The target is a MerR family DNA-binding transcriptional regulator from Alphaproteobacteria.

Target sequence: MNLVPAADRPDRPAGEPKATFTITELADEFAVTPRAIRFYEDKGLLAPQRHGLHRIYGRRDRARLMLILRGKRLGFTLAEVGEMLDLYDLGDGQSEQMRYALRKGQERLAMLERQRRDLDDAIAELREMTGSLERALRQREAGPG

Starting minibinder: MSEEERAAKAISERIGADEQTVYNMVIADMAGDDEGLQALLNELGYDFDAFEDIVDEVADEMDKEAQ

Computed backbone of the complex, before any changes:
Amino acid sequence: MNLVPAADRPDRPAGEPKATFTITELADEFAVTPRAIRFYEDKGLLAPQRHGLHRIYGRRDRARLMLILRGKRLGFTLAEVGEMLDLYDLGDGQSEQMRYALRKGQERLAMLERQRRDLDDAIAELREMTGSLERALRQREAGPG
Amino acid sequence: MSEEERAAKAISERIGADEQTVYNMVIADMAGDDEGLQALLNELGYDFDAFEDIVDEVADEMDKEAQ
């Protein structure tokens, strides 16, 4: 039995998007390990089909993986990411679900903006300190007066 | 030799386990029988993710051979 049917694994001519993916292909595309992808499956966030020895992911699962990794990078919890993925699965544009996602995004943005300000403050302080030390060293190395 | 048997042979050589036991693991894995697979892995003392990594590699190798 062919592990991945040829009809479900299209040739790669120019301009035609892939419809199905193996775990190795997704791992390579998104620079993650297969173990990470299986972890998301175990958490119910991805639902590949089994074809022989392969887990076969469709375009929907690829889009979900992209959103999972984006949410992780932005600091959302997996629970928050799961809720946002559910909003996209319903696909009906429910205003309350969209307002939930907007609220969570605004909360995270505010937290990131506070972190940026704290980092900017730390950088400014360190620049002043190192500048003062540099000037002091130059004075000690300057000749007598 | 069937796809399942070829896979079991290749996997058993990599993990150093009895081919019949590995064949049963392959069948469980292909059927999505995670409980049955985990029971076999527990008997063998082998890690689930380590096994799945090998399955993924073998699946890719068999795809290349079929081209």

All structures and binding effects described here are computed predictions, not measurements.

## Variant 1

Problem: What does M30E+D49E, in binder helices 2 and 4, do to the starting design?

Solution: The variant is expected to be a weaker binder. M30 lay against target G52 and L53, while D49 touched target R35 and formed a salt bridge with R38. No reliable pose emerges, and neither substitution can be blamed individually.

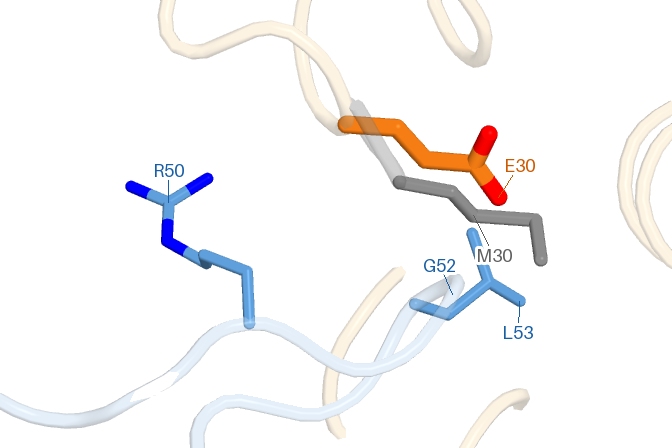
M30E near target R50, G52 and L53, with the old side chain gray, the new one orange and target residues blue. In every panel, a dashed line is a polar contact in that particular model; the discussion ignores those that don't recur across predictions.

## Variant 2

Problem: How does A59K, in helix 4, compare with the start?

Solution: It is inferior by the score. A59 rested against target L53 and H54. With lysine the pose is uncertain; a long, charged side chain may not fit there.

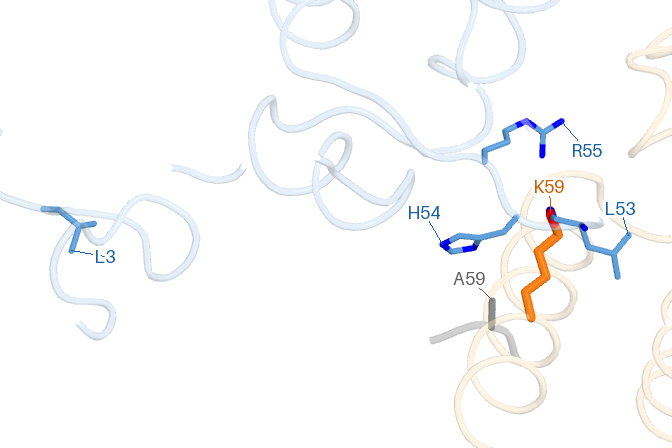
A59K near target L53, H54 and R55.

## Variant 3

Problem: What about the opposite charge, A59D?

Solution: This too is expected to bind more weakly. Again no dependable pose forms. Since both charges lose, the spot beside target L53 and H54 probably suits a small, nonpolar residue.

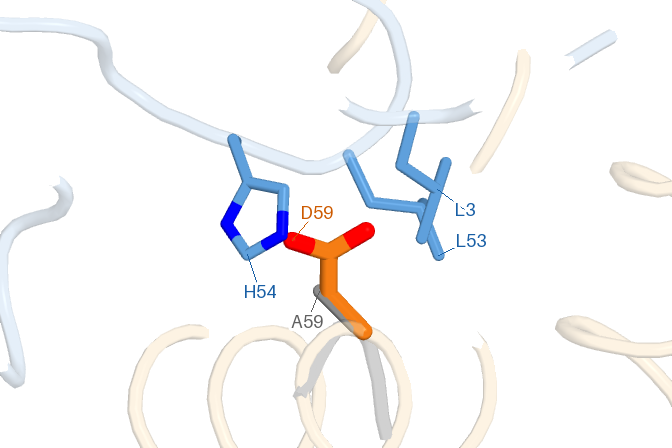
A59D overlaid on the earlier pose, near target L53 and H54.

## Variant 4

Problem: What follows from D53Y+D60N, both in helix 4?

Solution: The variant is expected to be a much stronger binder and becomes the best design so far. Binder position 53 trades a salt bridge with target R38 for packing against target T24, D28 and P34, plus a hydrogen bond to D28. Position 60 switches its hydrogen bond from target T24 to H54.

The pose shifts: binder D29 now pairs with target R38, and binder D34 loses its bridge to target R50. The ring's broad contact plausibly helps, but the two substitutions are not separated.

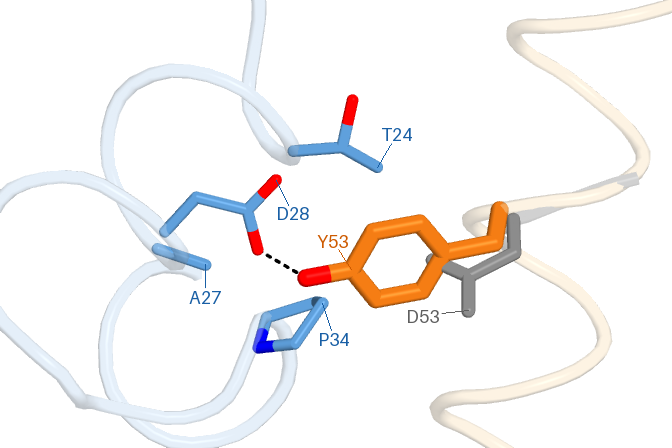
D53Y in the new pose, near target T24, A27, D28 and P34.

## Variant 5

Problem: With D53Y+D60N carried forward, how does D29Y+Y53D fare?

Solution: By the score, it is inferior. In helix 2, position 29 gives up salt bridges to target R38 and R55 for hydrogen bonds and packing around target R50, L53 and R55. The restored binder D53 pairs with target R35 and R38, but the ring's contacts vanish and the pose moves. Either change could be responsible.

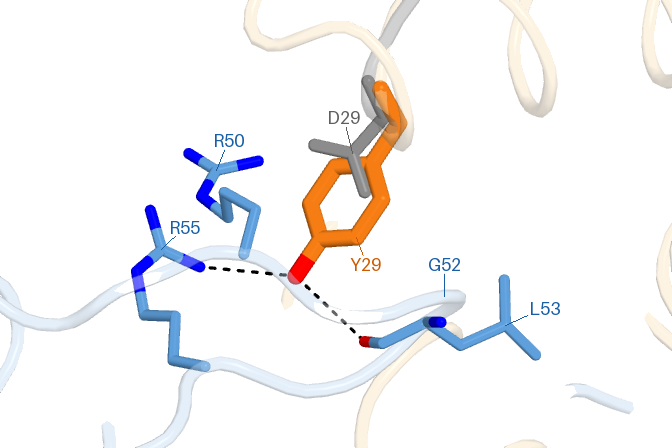
D29Y in the new pose, near target R50, G52, L53 and R55.

## Variant 6

Problem: Does D63N, late in helix 4, alter the best design so far?

Solution: The score is essentially unchanged, and D63 stays. Both side chains only graze target H54, so the charge probably matters little.

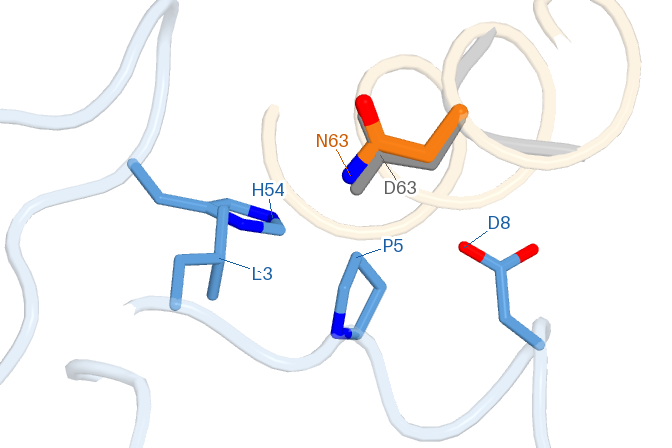
D63N near target L3, P5, D8 and H54.

## Variant 7

Problem: What does lengthening an acid in helix 4, D56E, do?

Solution: A stronger binder is expected, and E56 is kept. D56 hydrogen-bonded to target T22 and T24. Glutamate lies against both threonines and hydrogen-bonds to target H54, a reach its extra carbon probably allows.

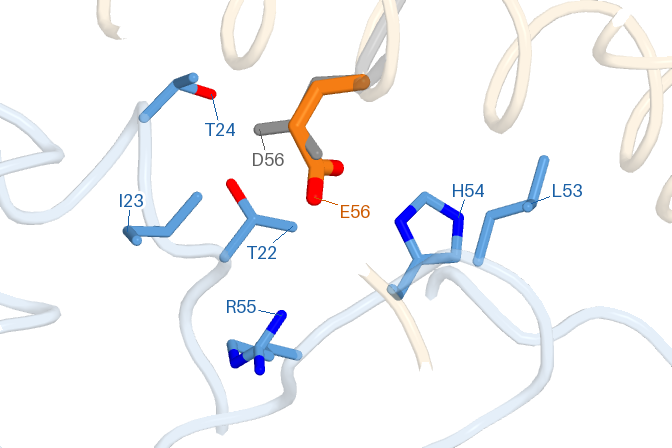
D56E near target T22, T24 and H54.

## Variant 8

Problem: With E56 in place, what is the effect of D29F?

Solution: The variant is inferior by the score. Phenylalanine leans on target R38 and L53 but cannot keep aspartate's salt bridges to target R38 and R55. Binder E56 also loses its hydrogen bond. Packing seems a poor substitute for charge here.

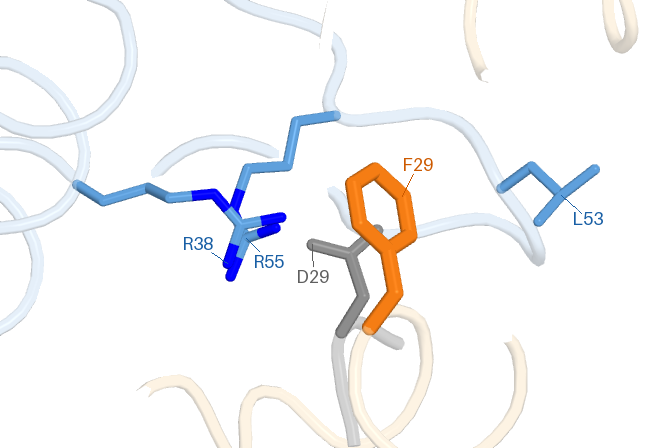
D29F near target R38, L53 and R55.

## Variant 9

Problem: How does V26I+E56L, in helices 2 and 4, perform?

Solution: It is expected to be a much weaker binder. V26 only brushed target L53, whereas E56 engaged target T22, T24 and H54. The pose becomes unreliable. Leucine's inability to hydrogen-bond may matter, though V26I could also contribute.

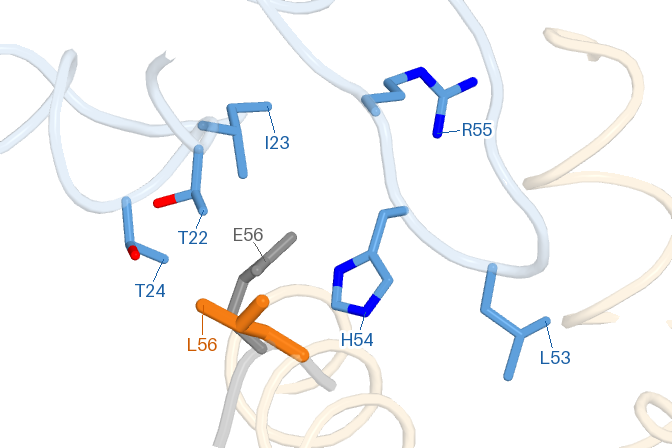
E56L near target T22, T24 and H54.

## Variant 10

Problem: What happens with D49M, early in helix 4?

Solution: The result is far inferior by the score. D49 sat against target T33 and P34 and hydrogen-bonded to the backbone of R35. Methionine yields no trustworthy pose, perhaps because this site needs a short polar side chain.

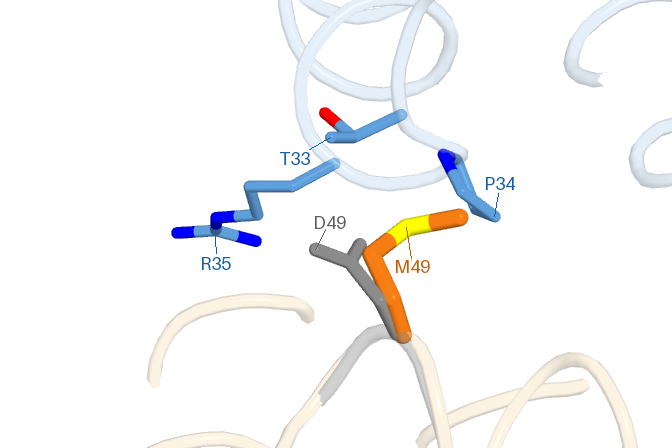
D49M overlaid on the earlier pose, near target T33, P34 and R35.

## Variant 11

Problem: How does a small polar replacement, D29S, compare?

Solution: Weaker binding is expected. The serine variant hydrogen-bonds to target R38 and R55 but forms neither salt bridge, suggesting that polarity alone cannot replace the negative charge.

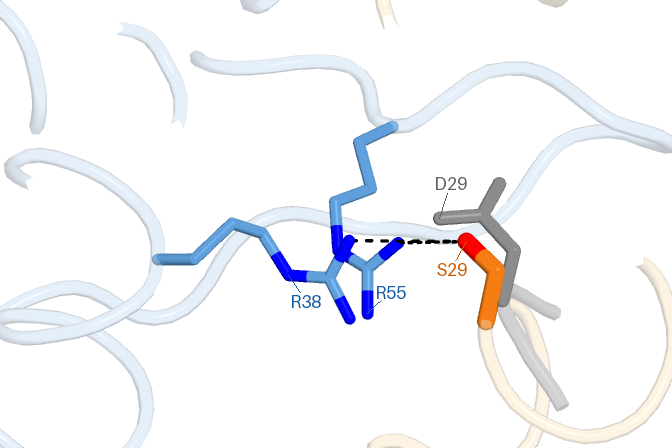
D29S near target R38 and R55.

## Variant 12

Problem: What comes of D34T+Y53L, in helices 3 and 4?

Solution: By the score, the pair is far inferior. T34 avoids the like-charge approach to target D42 and hydrogen-bonds to target R38 and D42, but gives up the R38 salt bridge. Leucine scarcely reaches target T24, where tyrosine covered T24, D28 and P34. Both losses may count.

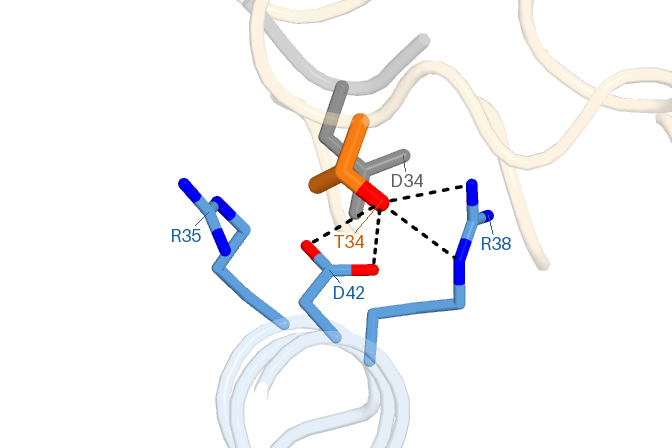
D34T near target R35, R38 and D42.

## Variant 13

Problem: What does D29Y do on its own?

Solution: A much weaker binder is expected. Tyrosine contacts target L53 and R55 and hydrogen-bonds to R55, yet both of position 29's salt bridges disappear, as does the bond from binder E56 to target H54. Like phenylalanine and serine, it lacks the charge these arginines seem to favor.

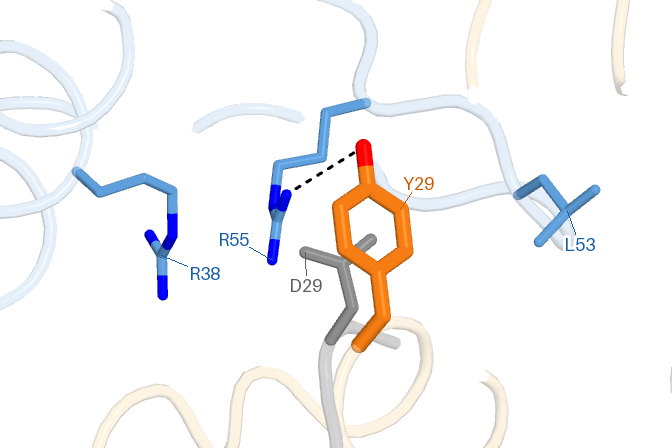
D29Y near target R38, L53 and R55.

## Variant 14

Problem: How does D49E fare alone?

Solution: It is far inferior by the score. Glutamate retains the contacts with target T33, P34 and R35, so these do not explain the drop. Elsewhere, binder F48 leaves target R38 and binder M62 leaves target L53, possibly because the longer side chain disturbs the fit.

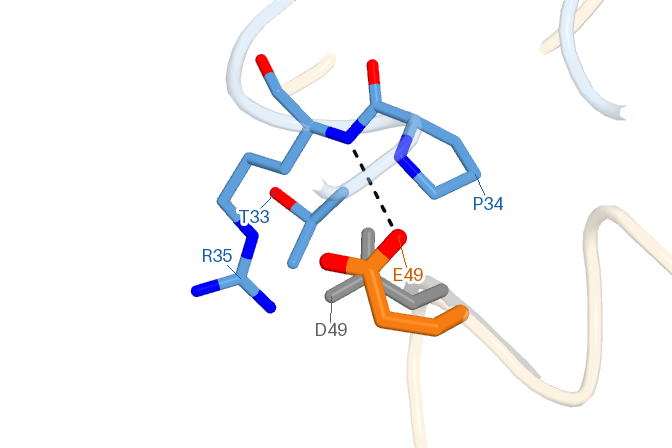
D49E near target T33, P34 and R35.

## Variant 15

Problem: What is the effect of D29Y+D49I?

Solution: The variant is expected to bind far more weakly. It removes the acid paired with target R38 and R55 and the one bonded to the R35 backbone, and no credible pose results. D29Y is costly alone, so isoleucine's share is unknown.

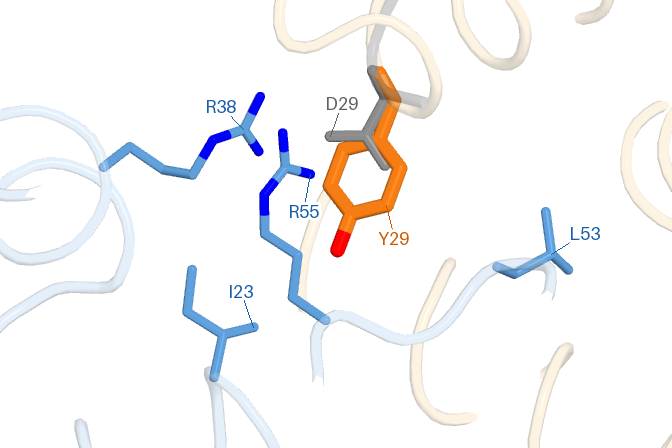
D29Y overlaid on the earlier pose, near target R38, L53 and R55.

## Variant 16

Problem: What does E52Y, in helix 4, change?

Solution: The variant is superior by the score and becomes the best design so far. E52 touched target P34 and formed a salt bridge with R38. Tyrosine nestles against target I23, P34 and R38 and hydrogen-bonds to R55. Binder G32 gains a backbone hydrogen bond to target R38, while binder D29 loses its bridge to that arginine. Covering more nonpolar surface probably outweighs the lost charge pairs.

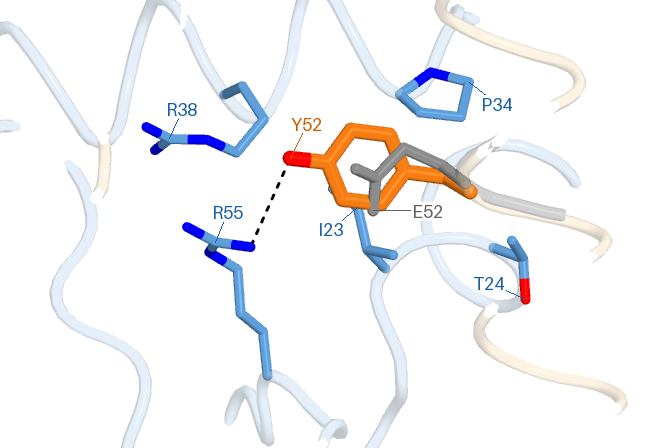
E52Y near target I23, P34, R38 and R55.

## Variant 17

Problem: With Y52 retained, how does M30W in helix 2 compare?

Solution: It is expected to be a weaker binder. Tryptophan keeps the backbone hydrogen bond to target R50 and adds packing against it, so the contacts offer no clear explanation.

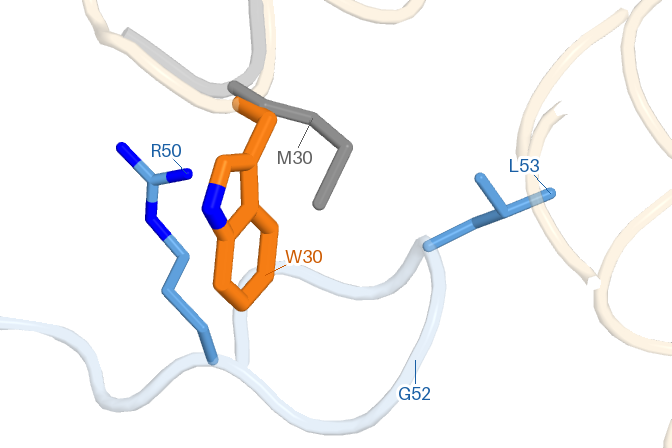
M30W near target R50, G52 and L53.

## Variant 18

Problem: What does E3L+V55L, in helices 1 and 4, do?

Solution: A stronger binder is expected, and both substitutions are kept. E3 only skimmed target G52, and V55 hardly met target L53. Now binder L3 lies against both residues and binder L55 against L53, although binder Y52 loses its hydrogen bond to target R55. Fuller nonpolar cover of this loop probably helps, but neither leucine can be credited alone.

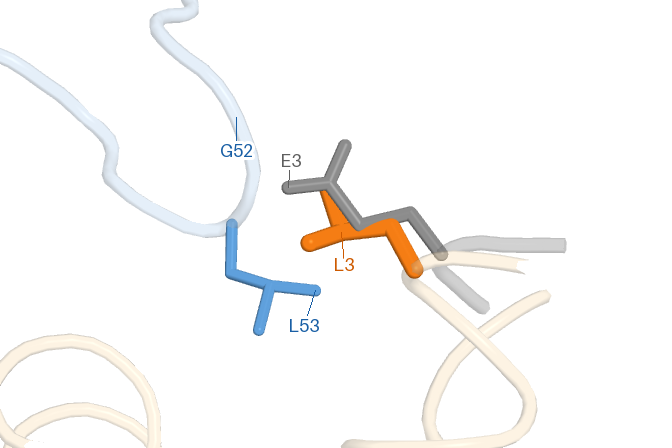
E3L near target G52 and L53.

## What the target favors

The best design overall carries E3L+E52Y+D53Y+V55L+D56E+D60N. It is expected to be a much stronger binder than the start, and its interface is modelled with confidence.

Final sequence: MSLEERAAKAISERIGADEQTVYNMVIADMAGDDEGLQALLNELGYDFDAFYYILEEVANEMDKEAQ

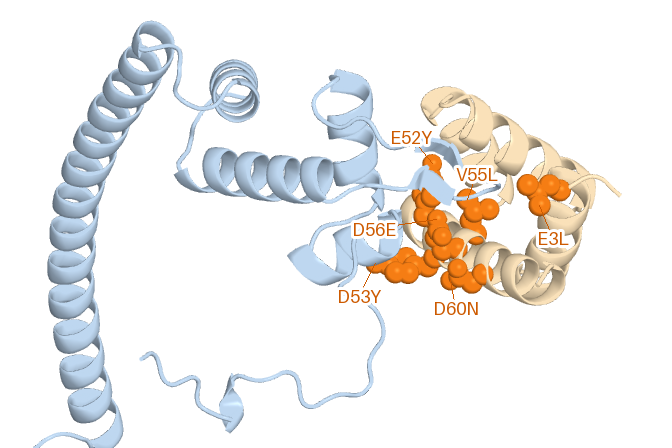
The final complex, with the target pale blue, the binder pale orange and side chains that differ from the start as orange spheres.

The predictions favor tyrosines at binder positions 52 and 53, covering target I23, T24, D28, P34 and R38, although Y53 is never tested alone. They also favor nonpolar residues around target L53, supplied by binder L3, A7, L55, A59 and M62.

Three binder acids suit specific sites: D29 pairs with target arginines (R50 and R55 in the final model), D49 meets the target R35 backbone, and E56 reaches target H54. Position 63 tolerates aspartate or asparagine.

The predictions argue against neutral residues at binder position 29, longer or nonpolar ones at 49, charge at 59 and tryptophan at 30.